# Shaping a minibinder against a SUKH-4 immunity protein

A phenylalanine on a β-strand marks our binding site, its aromatic ring flanked by aliphatic side chains and exposed backbone. It belongs to the target, a SUKH-4 immunity protein from an Oscillospiraceae bacterium. The binder is a three-helix protein of 84 residues.

Target sequence: MYYKDIGVWVPDEEILGMKFLRHDRFFVLNFLGKPYIITAERSDSNNLLGFGSDGNVYLLETENSLKRYAADALAVFARELKLFAESDFSSENDEERRENVREFTDKIKQLDKNAFSEDDSFWSVIVEQIYDDVYRGV

Starting binder: SEEEEEELERKMSIAAQKIRFLKALFNNPDYRSDDTREELRELIDNVNELLDSAEEIIEEEGASEEMREILERMLEIAKELRER

Modelled complex:
């Protein structure tokens, strides 16, 4: 799906529960005292994806009143989601899974150097969840 | 160079996002206060800085006719928004 006015290709398929809205269904949400343009909804929750005045993309966790940095542009976040969809973290070999997570992390940092600057950022939480499942004997 | 082309595309995309944000808020009655209007004007100045930087890249490296048209359109929109 193409957002012509922003010049961004977004996935048509749902990745990490992220479902992008049609451009005519974007809306403004006031969240934690600031406005965001909402461009996607997370299907497994009441969480919303939007961008603010700083140009950054955030995951807005409406039930928890939390804002998580996701990317420094919508085009970047869309590419990061496609990269995640192309990655495989299912290997039964622990060393291979760790290497795959490391390679993914390095690729995300090449797209956005700030993606992992905070422990509670979107990608930091996702990577930690992948890593915890590996080490908890799943 | 590929690095300069990627920088140009990134600046254009970020500027377009901010223009979309500005358009949404200028017509929103919840954002009519003098303080809010000043913040929107500061964002317009940031957009113009991005577009000026993009224009410099285009003058040095060239760009497609389509990219030049998009830049000119965004410059015109930013000027119109600032005059509001």
């Amino acid at each position: 799906m193409y957002y012509k006015d922003i010049g961004v290709w977004v996935p048509d398929e749902e990745i990490l529960g992220m479902k992008f809205l049609r451009h005519d269904r974007f809306f403004v949400l006031n969240f934690l005292g600031k406005p965001y343009i909402i461009t996607a909804e997370r299907s497994d929750s009441n969480n919303l994806l939007g961008f603010g005045s700083d140009g950054n993309v955030y995951l807005l966790e409406t039930e928890n009143s939390l804002k998580r940095y996701a990317a420094d542009a919508l085009a970047v976040f869309a590419r990061e989601l496609k990269l995640f969809a192309e990655s495989d973290f299912s290997s039964e070999n622990d060393e291979e899974r760790r290497e795959n997570v490391r390679e993914f992390t390095d690729k995300i940092k090449q797209l956005d150097k700030n993606a992992f600057s905070e422990d509670d950022s979107f990608w930091s939480v996702i990577v930690e969840q992948i890593y915890d499942d590996v080490y908890r004997g799943v | 160079s590929e690095e300069e082309e990627e920088e140009l595309e990134r600046k254009m995309s970020i500027a377009a996002q901010k223009i979309r944000f500005l358009k949404a808020l200028f017509n929103n009655p919840d954002y009519r206060s003098d303080d809010t209007r000043e913040e929107l004007r500061e964002l317009i100045d940031n957009v113009n800085e991005l577009l000026d930087s993009a224009e410099e890249i285009i003058e040095e490296e060239g760009a497609s006719e389509e990219m030049r048209e998009i830049l000119e359109r965004m410059l015109e929109i930013a000027k119109e928004l600032r005059e509001r």

All structures and binding effects here are computed predictions, and experiments could show something different.

At the start, the binder's helix 1 supplies most of the interface. Its Gln17 and Phe21 rest against that ring, target Phe51, while its Arg10 and Arg20 form salt bridges with target Asp72 and Asp5. Each round mutates the baseline, meaning the best design so far, and only an improvement replaces it.

## Round 1: K18R and L25F

The predicted outcome of K18R with L25F is a loss of binding. On the binder's helix 1, Lys18 only grazes the target's Ser53 to Gly55 loop, and Leu25 rests on target Pro35. Both replacements are larger, so crowding is possible, but the mutant cannot be placed reliably and neither mutation can be singled out.

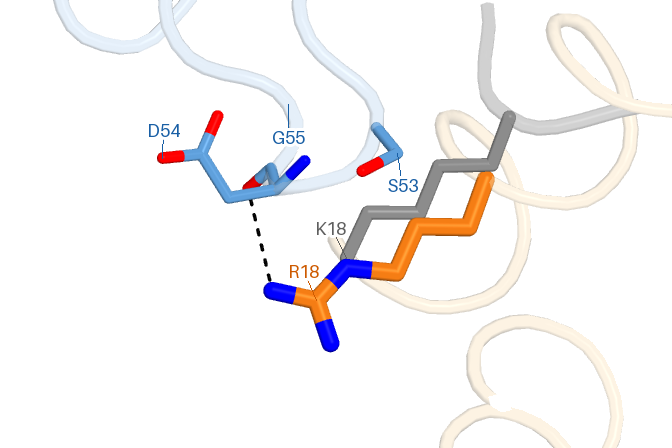
K18R is shown beside target Ser53, Asp54 and Gly55, with the old side chain gray, the new one orange and the target's residues blue. In every panel, a dashed line is a polar contact in that particular model; the text follows the consensus of the predictions, so the two can differ.

## Round 2: Q17A and A24H

Per the predictions, Q17A with A24H appears to compromise binding severely. In the baseline, binder Gln17 lies against target Ile6 and Phe51 and hydrogen-bonds to the backbone of Gly55 and Leu74, while binder Ala24 touches target Ile37. Alanine cannot make the amide's bonds, and histidine may not fit where a methyl group sits. Without a trustworthy mutant complex, both explanations remain inferences.

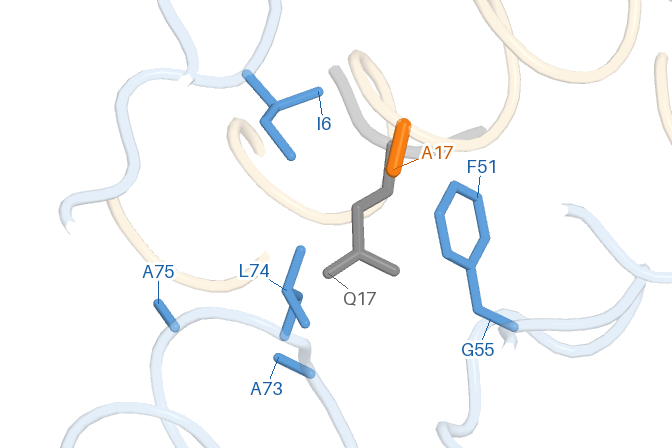
Q17A is shown with target Ile6, Phe51, Gly55 and Leu74.

## Round 3: F21Y

With F21Y, the modelled binder may well hold the target more avidly. Binder Phe21, on helix 1, lies against target Pro35, Ile37, Phe51, Gly52 and Ser53. Tyrosine preserves this packing and adds a hydrogen bond to the Pro35 backbone. The likely benefit is a hydroxyl that finds a polar partner without displacing the ring. F21Y joins the baseline.

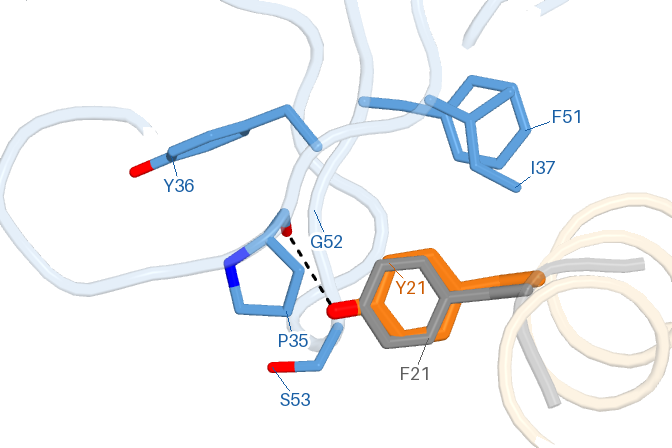
F21Y is shown among target Pro35, Ile37, Phe51, Gly52 and Ser53.

## Round 4: Q17S

The computed outcome of Q17S is a large loss of binding, with no dependable bound arrangement. Serine is polar too, but much shorter than binder Gln17, so it probably cannot reach the backbone of target Gly55 and Leu74. This baseline seems to depend on that reach.

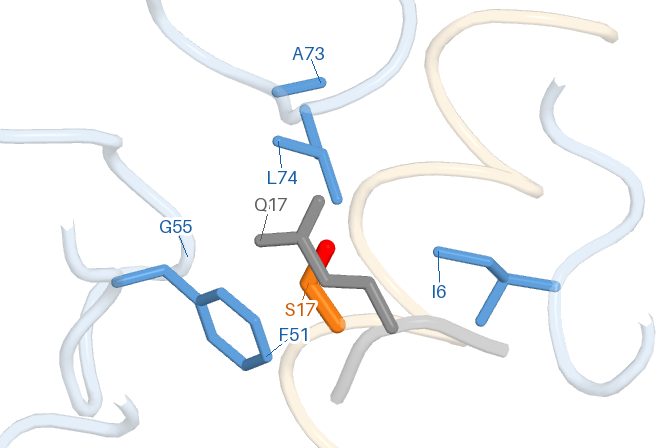
Q17S is shown near target Ile6, Phe51, Gly55 and Leu74.

## Round 5: Q17S and L51N

As modelled, Q17S with L51N appears to weaken binding greatly, and the binder's position is again uncertain. Binder Leu51, on helix 2, has no lasting contact with the target. Shortening binder Gln17 is enough to explain the result, so we learn little about the asparagine.

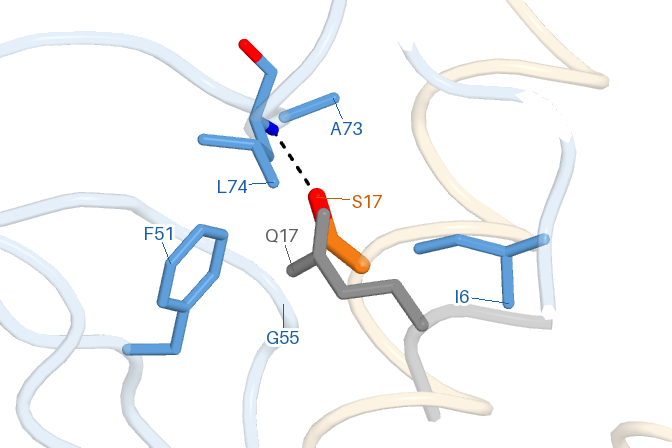
Q17S is drawn with target Phe51, Gly55, Ala73 and Leu74.

## Round 6: E6V and I14Q

With E6V and I14Q, the binder is predicted to bind far more avidly. Both lie on helix 1. Binder Glu6 has no steady partner, whereas valine packs against target Arg79 and Leu111; remember that an arginine's stem offers nonpolar surface. Binder position 14 trades isoleucine's contact with target Ala73 for glutamine's hydrogen bond to the Asp72 backbone.

Nearby, binder Glu9 gains a salt bridge with target Arg79, and binder Arg10 settles against target Asp72 and Val76, although some contacts with target Ile6 and Ile37 disappear. The early part of the helix seems better seated. We cannot divide the credit, and both mutations join the baseline.

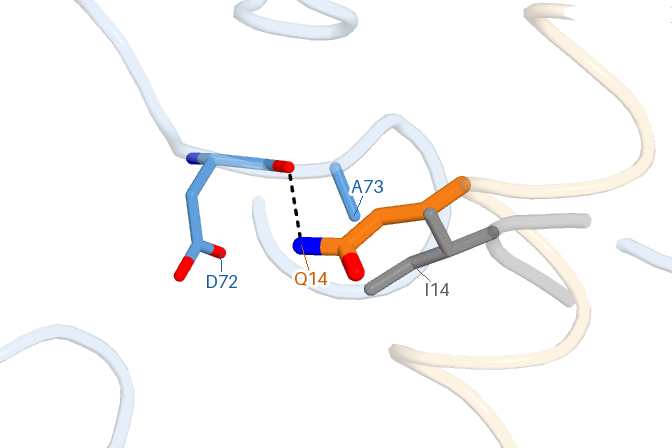
I14Q is shown next to target Asp72 and Ala73.

## Round 7: S64P

The expected outcome of S64P is no real change in binding. Binder position 64 lies in a loop, where neither serine nor the more rigid proline engages the target. The baseline keeps serine.

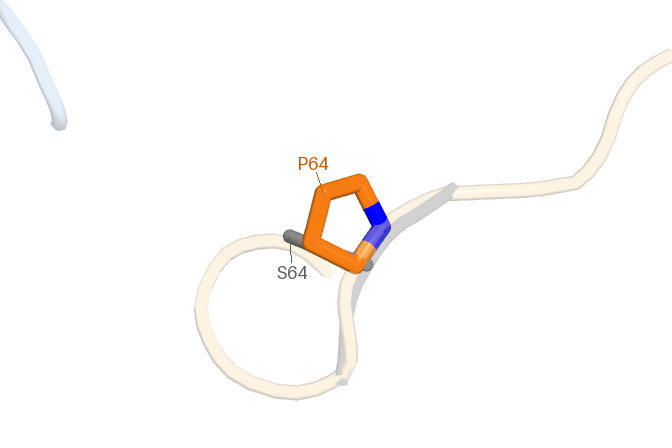
S64P is shown with no target residue close enough to draw.

## Round 8: E2K and V6L

In the predictions, E2K with V6L appears neutral. Binder Glu2, at the start of helix 1, only brushes target Arg79, so reversing its charge probably sacrifices little. Binder Leu6 covers target Arg79 and Leu111 as valine does, suggesting that this patch accepts different nonpolar shapes. Neither mutation is kept.

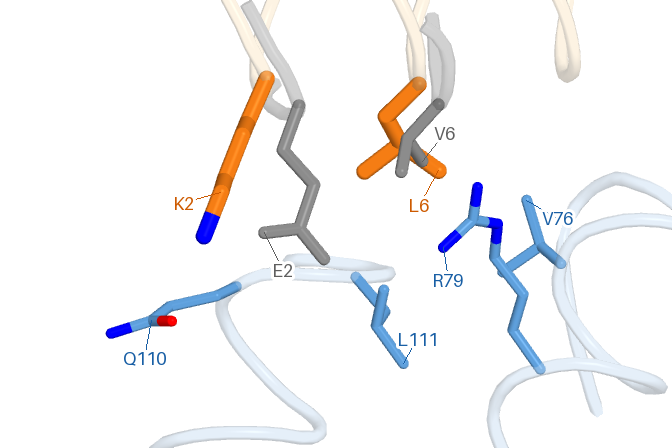
V6L and E2K are shown with target Val76, Arg79, Gln110 and Leu111.

## Round 9: R10W and Q17L

With R10W and Q17L, the modelled binder may well bind far less avidly. Binder Arg10 pairs with target Asp72 and hydrogen-bonds to the Leu111 backbone; tryptophan merely leans on target Ala73. Binder Leu17 fits against target Ile6, Phe51 and Leu74 but lacks glutamine's backbone bonds, and binder Ser13 loses its own to target Leu74 and Ala75. New contacts, including binder Gln14 with target Gly55, apparently cannot replace this polar network.

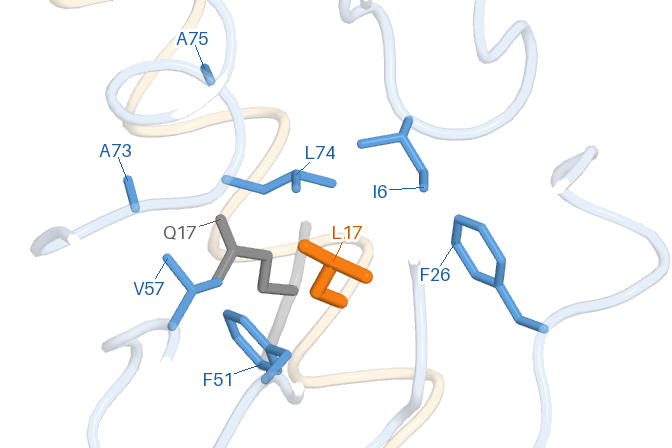
Q17L is shown among target Ile6, Phe26, Phe51 and Leu74.

## Round 10: E5Q and Y21E

The predicted outcome of E5Q with Y21E is a large loss of binding. On helix 1, binder Glu5 scarcely reaches target Arg79, whereas binder Tyr21 covers target Pro35, Gly52 and Ser53. Replacing that ring with a carboxylate, which is costly to remove from water, is the likelier cause, though there is no reliable mutant complex to check.

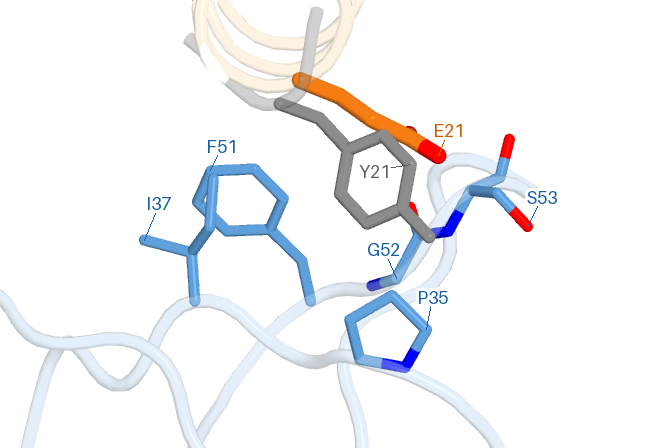
Y21E is shown with target Pro35, Ile37, Phe51, Gly52 and Ser53.

## Round 11: Q14Y and Y31F

As computed, Q14Y with Y31F appears to compromise binding heavily. Binder Tyr14 still hydrogen-bonds to target Asp72, though no longer to its backbone, and packs against Ala73 and Val76. In the binder's loop, Phe31 retains tyrosine's contacts with target Val28 and Pro35 and adds Asn30.

These local changes look harmless, so look further along helix 1. Binder Gln17 and Tyr21 gain packing, but binder Val6 leaves target Arg79 and Leu111, and binder Glu9 loses its salt bridge. The bulky Tyr14 may shift the helix, although its effect is not isolated.

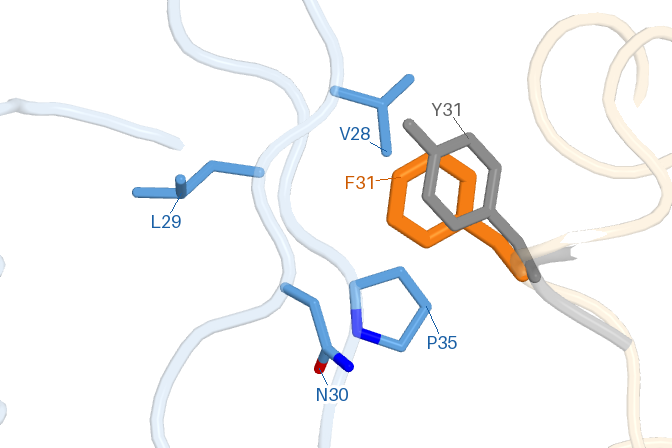
Y31F is shown beside target Val28, Leu29, Asn30 and Pro35.

## Round 12: L25V and I70L

With L25V and I70L, the binder is expected to bind more avidly. Binder position 25 only skims target Pro35, before and after. On helix 3, binder Ile70 hardly meets target Tyr2 and Gly7, whereas leucine, which branches farther from the backbone, packs against target Asp5 and Ile6.

Binder Arg73 also gains a hydrogen bond to the target's Lys4 backbone, and binder Ser33 takes over from Tyr31 against target Pro35. Closer engagement of helix 3 is a plausible explanation, but L25V may contribute. Both mutations join the baseline.

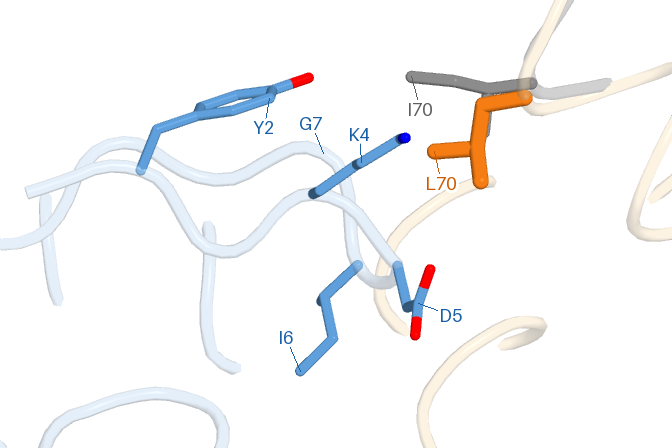
I70L is shown with target Tyr2, Lys4, Asp5, Ile6 and Gly7.

## Round 13: R20I and K79A

The modelled outcome of R20I with K79A is essentially unchanged binding. Binder Arg20, on helix 1, now hydrogen-bonds to target His23 and lies against Phe26 and Phe51. Isoleucine instead nestles among target Ile6, Ile37 and Phe51. Binder position 79, on helix 3, stays clear of the target either way. The baseline stands.

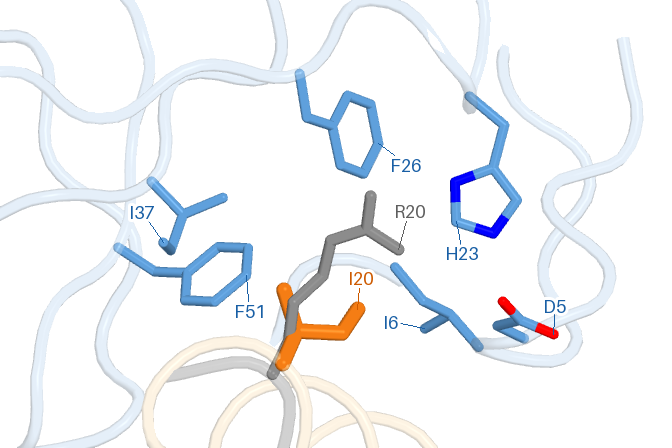
R20I is shown among target Ile6, His23, Phe26, Ile37 and Phe51.

## Round 14: R20I

Per the predictions, R20I alone appears neutral as well. Binder Ile20 again gives up target His23 and Phe26 for Ile6 and Ile37, while staying on Phe51. Nonpolar packing seems to offset the lost hydrogen bond about evenly. Arginine remains in the baseline.

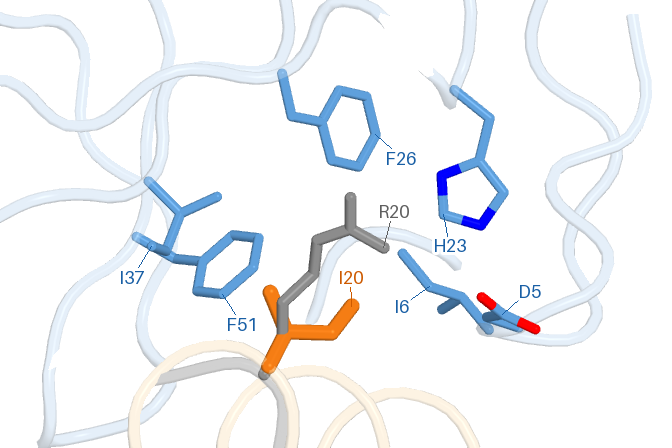
R20I is drawn with target Asp5, Ile6, His23, Ile37 and Phe51.

## Round 15: Q17S and M74F

With Q17S and M74F, the binder may well bind less avidly, according to the predictions. Binder Ser17 still touches target Phe51 but makes none of glutamine's bonds to the Gly55 and Leu74 backbone. On helix 3, binder Met74 has no steady target contact, and phenylalanine only brushes target Asp5 and Ile6, which binder Leu70 now releases. Either disturbance could contribute.

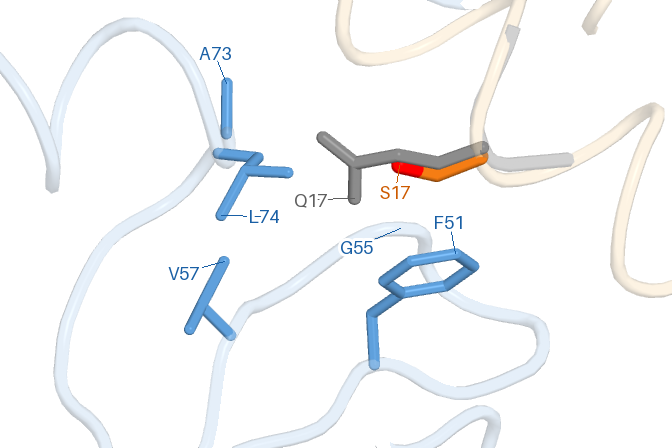
Q17S is shown with target Phe51, Gly55, Val57 and Leu74.

## Round 16: Q17K

The computed outcome of Q17K is a large loss of binding, and no credible complex emerges. Lysine has the length to replace binder Gln17, but it cannot accept a hydrogen bond, and it would bring a charge beside target Phe51 and Leu74. Reach alone seems insufficient here.

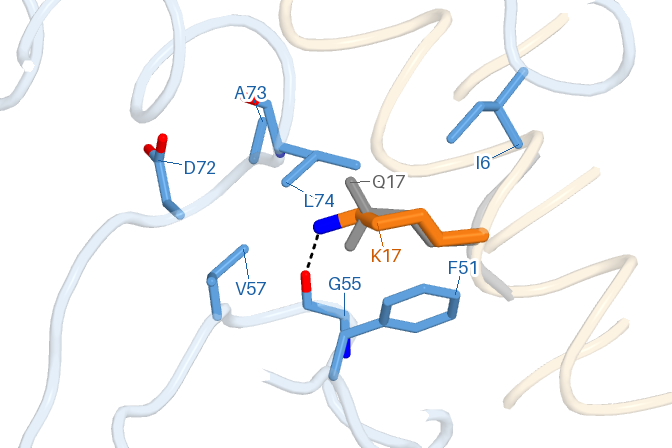
Q17K is shown near target Phe51, Gly55, Asp72 and Leu74.

## Round 17: V6F and Y31S

As modelled, V6F with Y31S appears to leave binding much the same. Binder Phe6 extends valine's coverage of target Arg79 and Leu111 to Val76. Binder Ser31 loses tyrosine's contact with target Val28, while the backbone of binder Asp30 gains a hydrogen bond to target Asn30. The mutations may each be harmless or may cancel out, and neither is kept.

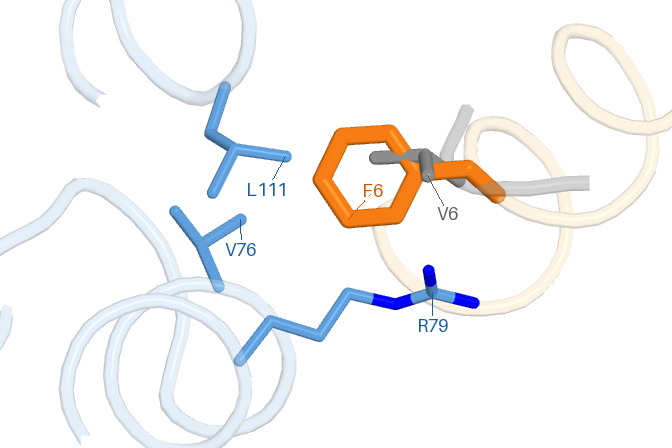
V6F is shown against target Val76, Arg79 and Leu111.

## Round 18: Q17S and R20I

With Q17S and R20I, the binder is predicted to bind about as before. Binder Ser17 again lacks the bonds to target Gly55 and Leu74, keeping only Phe51, while binder Ile20 packs against target Ile6, Ile37 and Phe51.

Compare the earlier Q17S designs, which all fare worse. Isoleucine's packing may make the glutamine less necessary, but Q17S is not tested alone on this baseline, and the contacts do not settle the question. The baseline is unchanged.

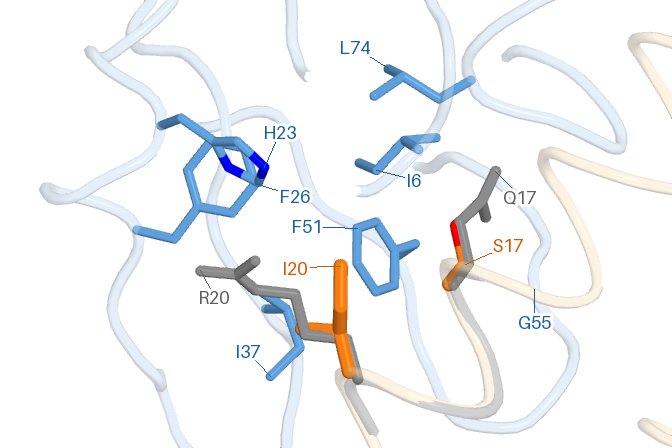
R20I and Q17S are shown with target Ile6, Ile37, Phe51, Gly55 and Leu74.

## Round 19: A16G

The expected outcome of A16G is no real change in binding. Binder Ala16, on helix 1, rests its methyl group on target Ile6, which glycine hardly reaches. Binder Leu70 also leaves Ile6, but binder Gln17 picks it up, and binder Arg20 forms a salt bridge with target Asp5. These exchanges may balance, and alanine stays.

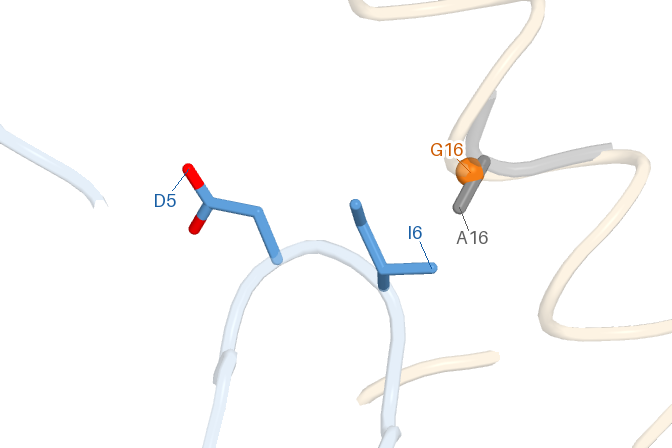
A16G is shown beside target Asp5 and Ile6.

## The final design and what the target favors

The best design is the baseline from round 12, carrying E6V, I14Q, F21Y, L25V and I70L. It is predicted to bind far better than the starting binder, with a confidently modelled interface.

Final binder: SEEEEVELERKMSQAAQKIRYLKAVFNNPDYRSDDTREELRELIDNVNELLDSAEEIIEEEGASEEMRELLERMLEIAKELRER

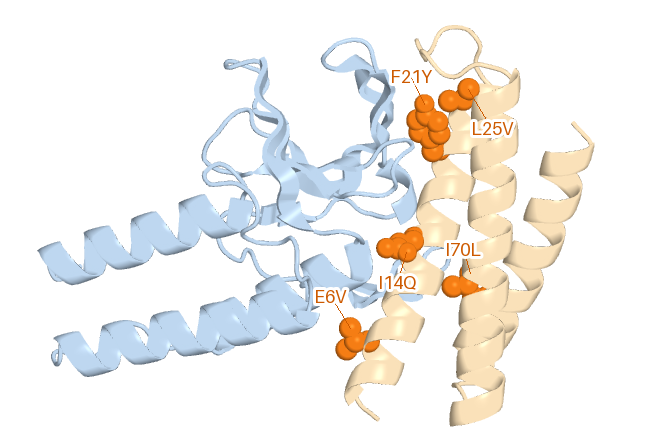
The whole final complex is shown with the target pale blue, the binder pale orange and the side chains that differ from the start as orange spheres.

The predictions favor an interface carried by the binder's helix 1. At its center, they prefer glutamine at position 17, a neutral amide that reaches past target Phe51 to the backbone of Gly55 and Leu74. Binder position 21 suits an aromatic ring over target Pro35, Gly52 and Ser53. Tyrosine does best among the residues tried, although its added hydrogen bond does not persist in later baselines.

Earlier in the helix, the favored combination is a nonpolar residue at position 6, against target Arg79 and Leu111, with glutamine at 14, bonded to the target's Asp72 backbone. Binder Glu9 and Arg10 supply complementary charges, and binder Ser13 bonds to exposed target backbone. On helix 3, leucine at 70 is favored, at least alongside valine at 25. There is some freedom too: binder position 20 accepts arginine or isoleucine, 16 accepts glycine, and 6 tolerates larger nonpolar residues in the pairs tested.

The predictions argue against lysine at binder position 17, and against shortening that residue or making it nonpolar, with serine alongside Ile20 as the one tolerated exception. From paired mutations, and so with less certainty, they also discourage a carboxylate at 21, bulky aromatics at 10 or 14, and larger side chains at 18, 24 or 25. Overall, they favor adding nonpolar contact at the edges of the site while preserving the hydrogen bonds to the target's backbone at its center.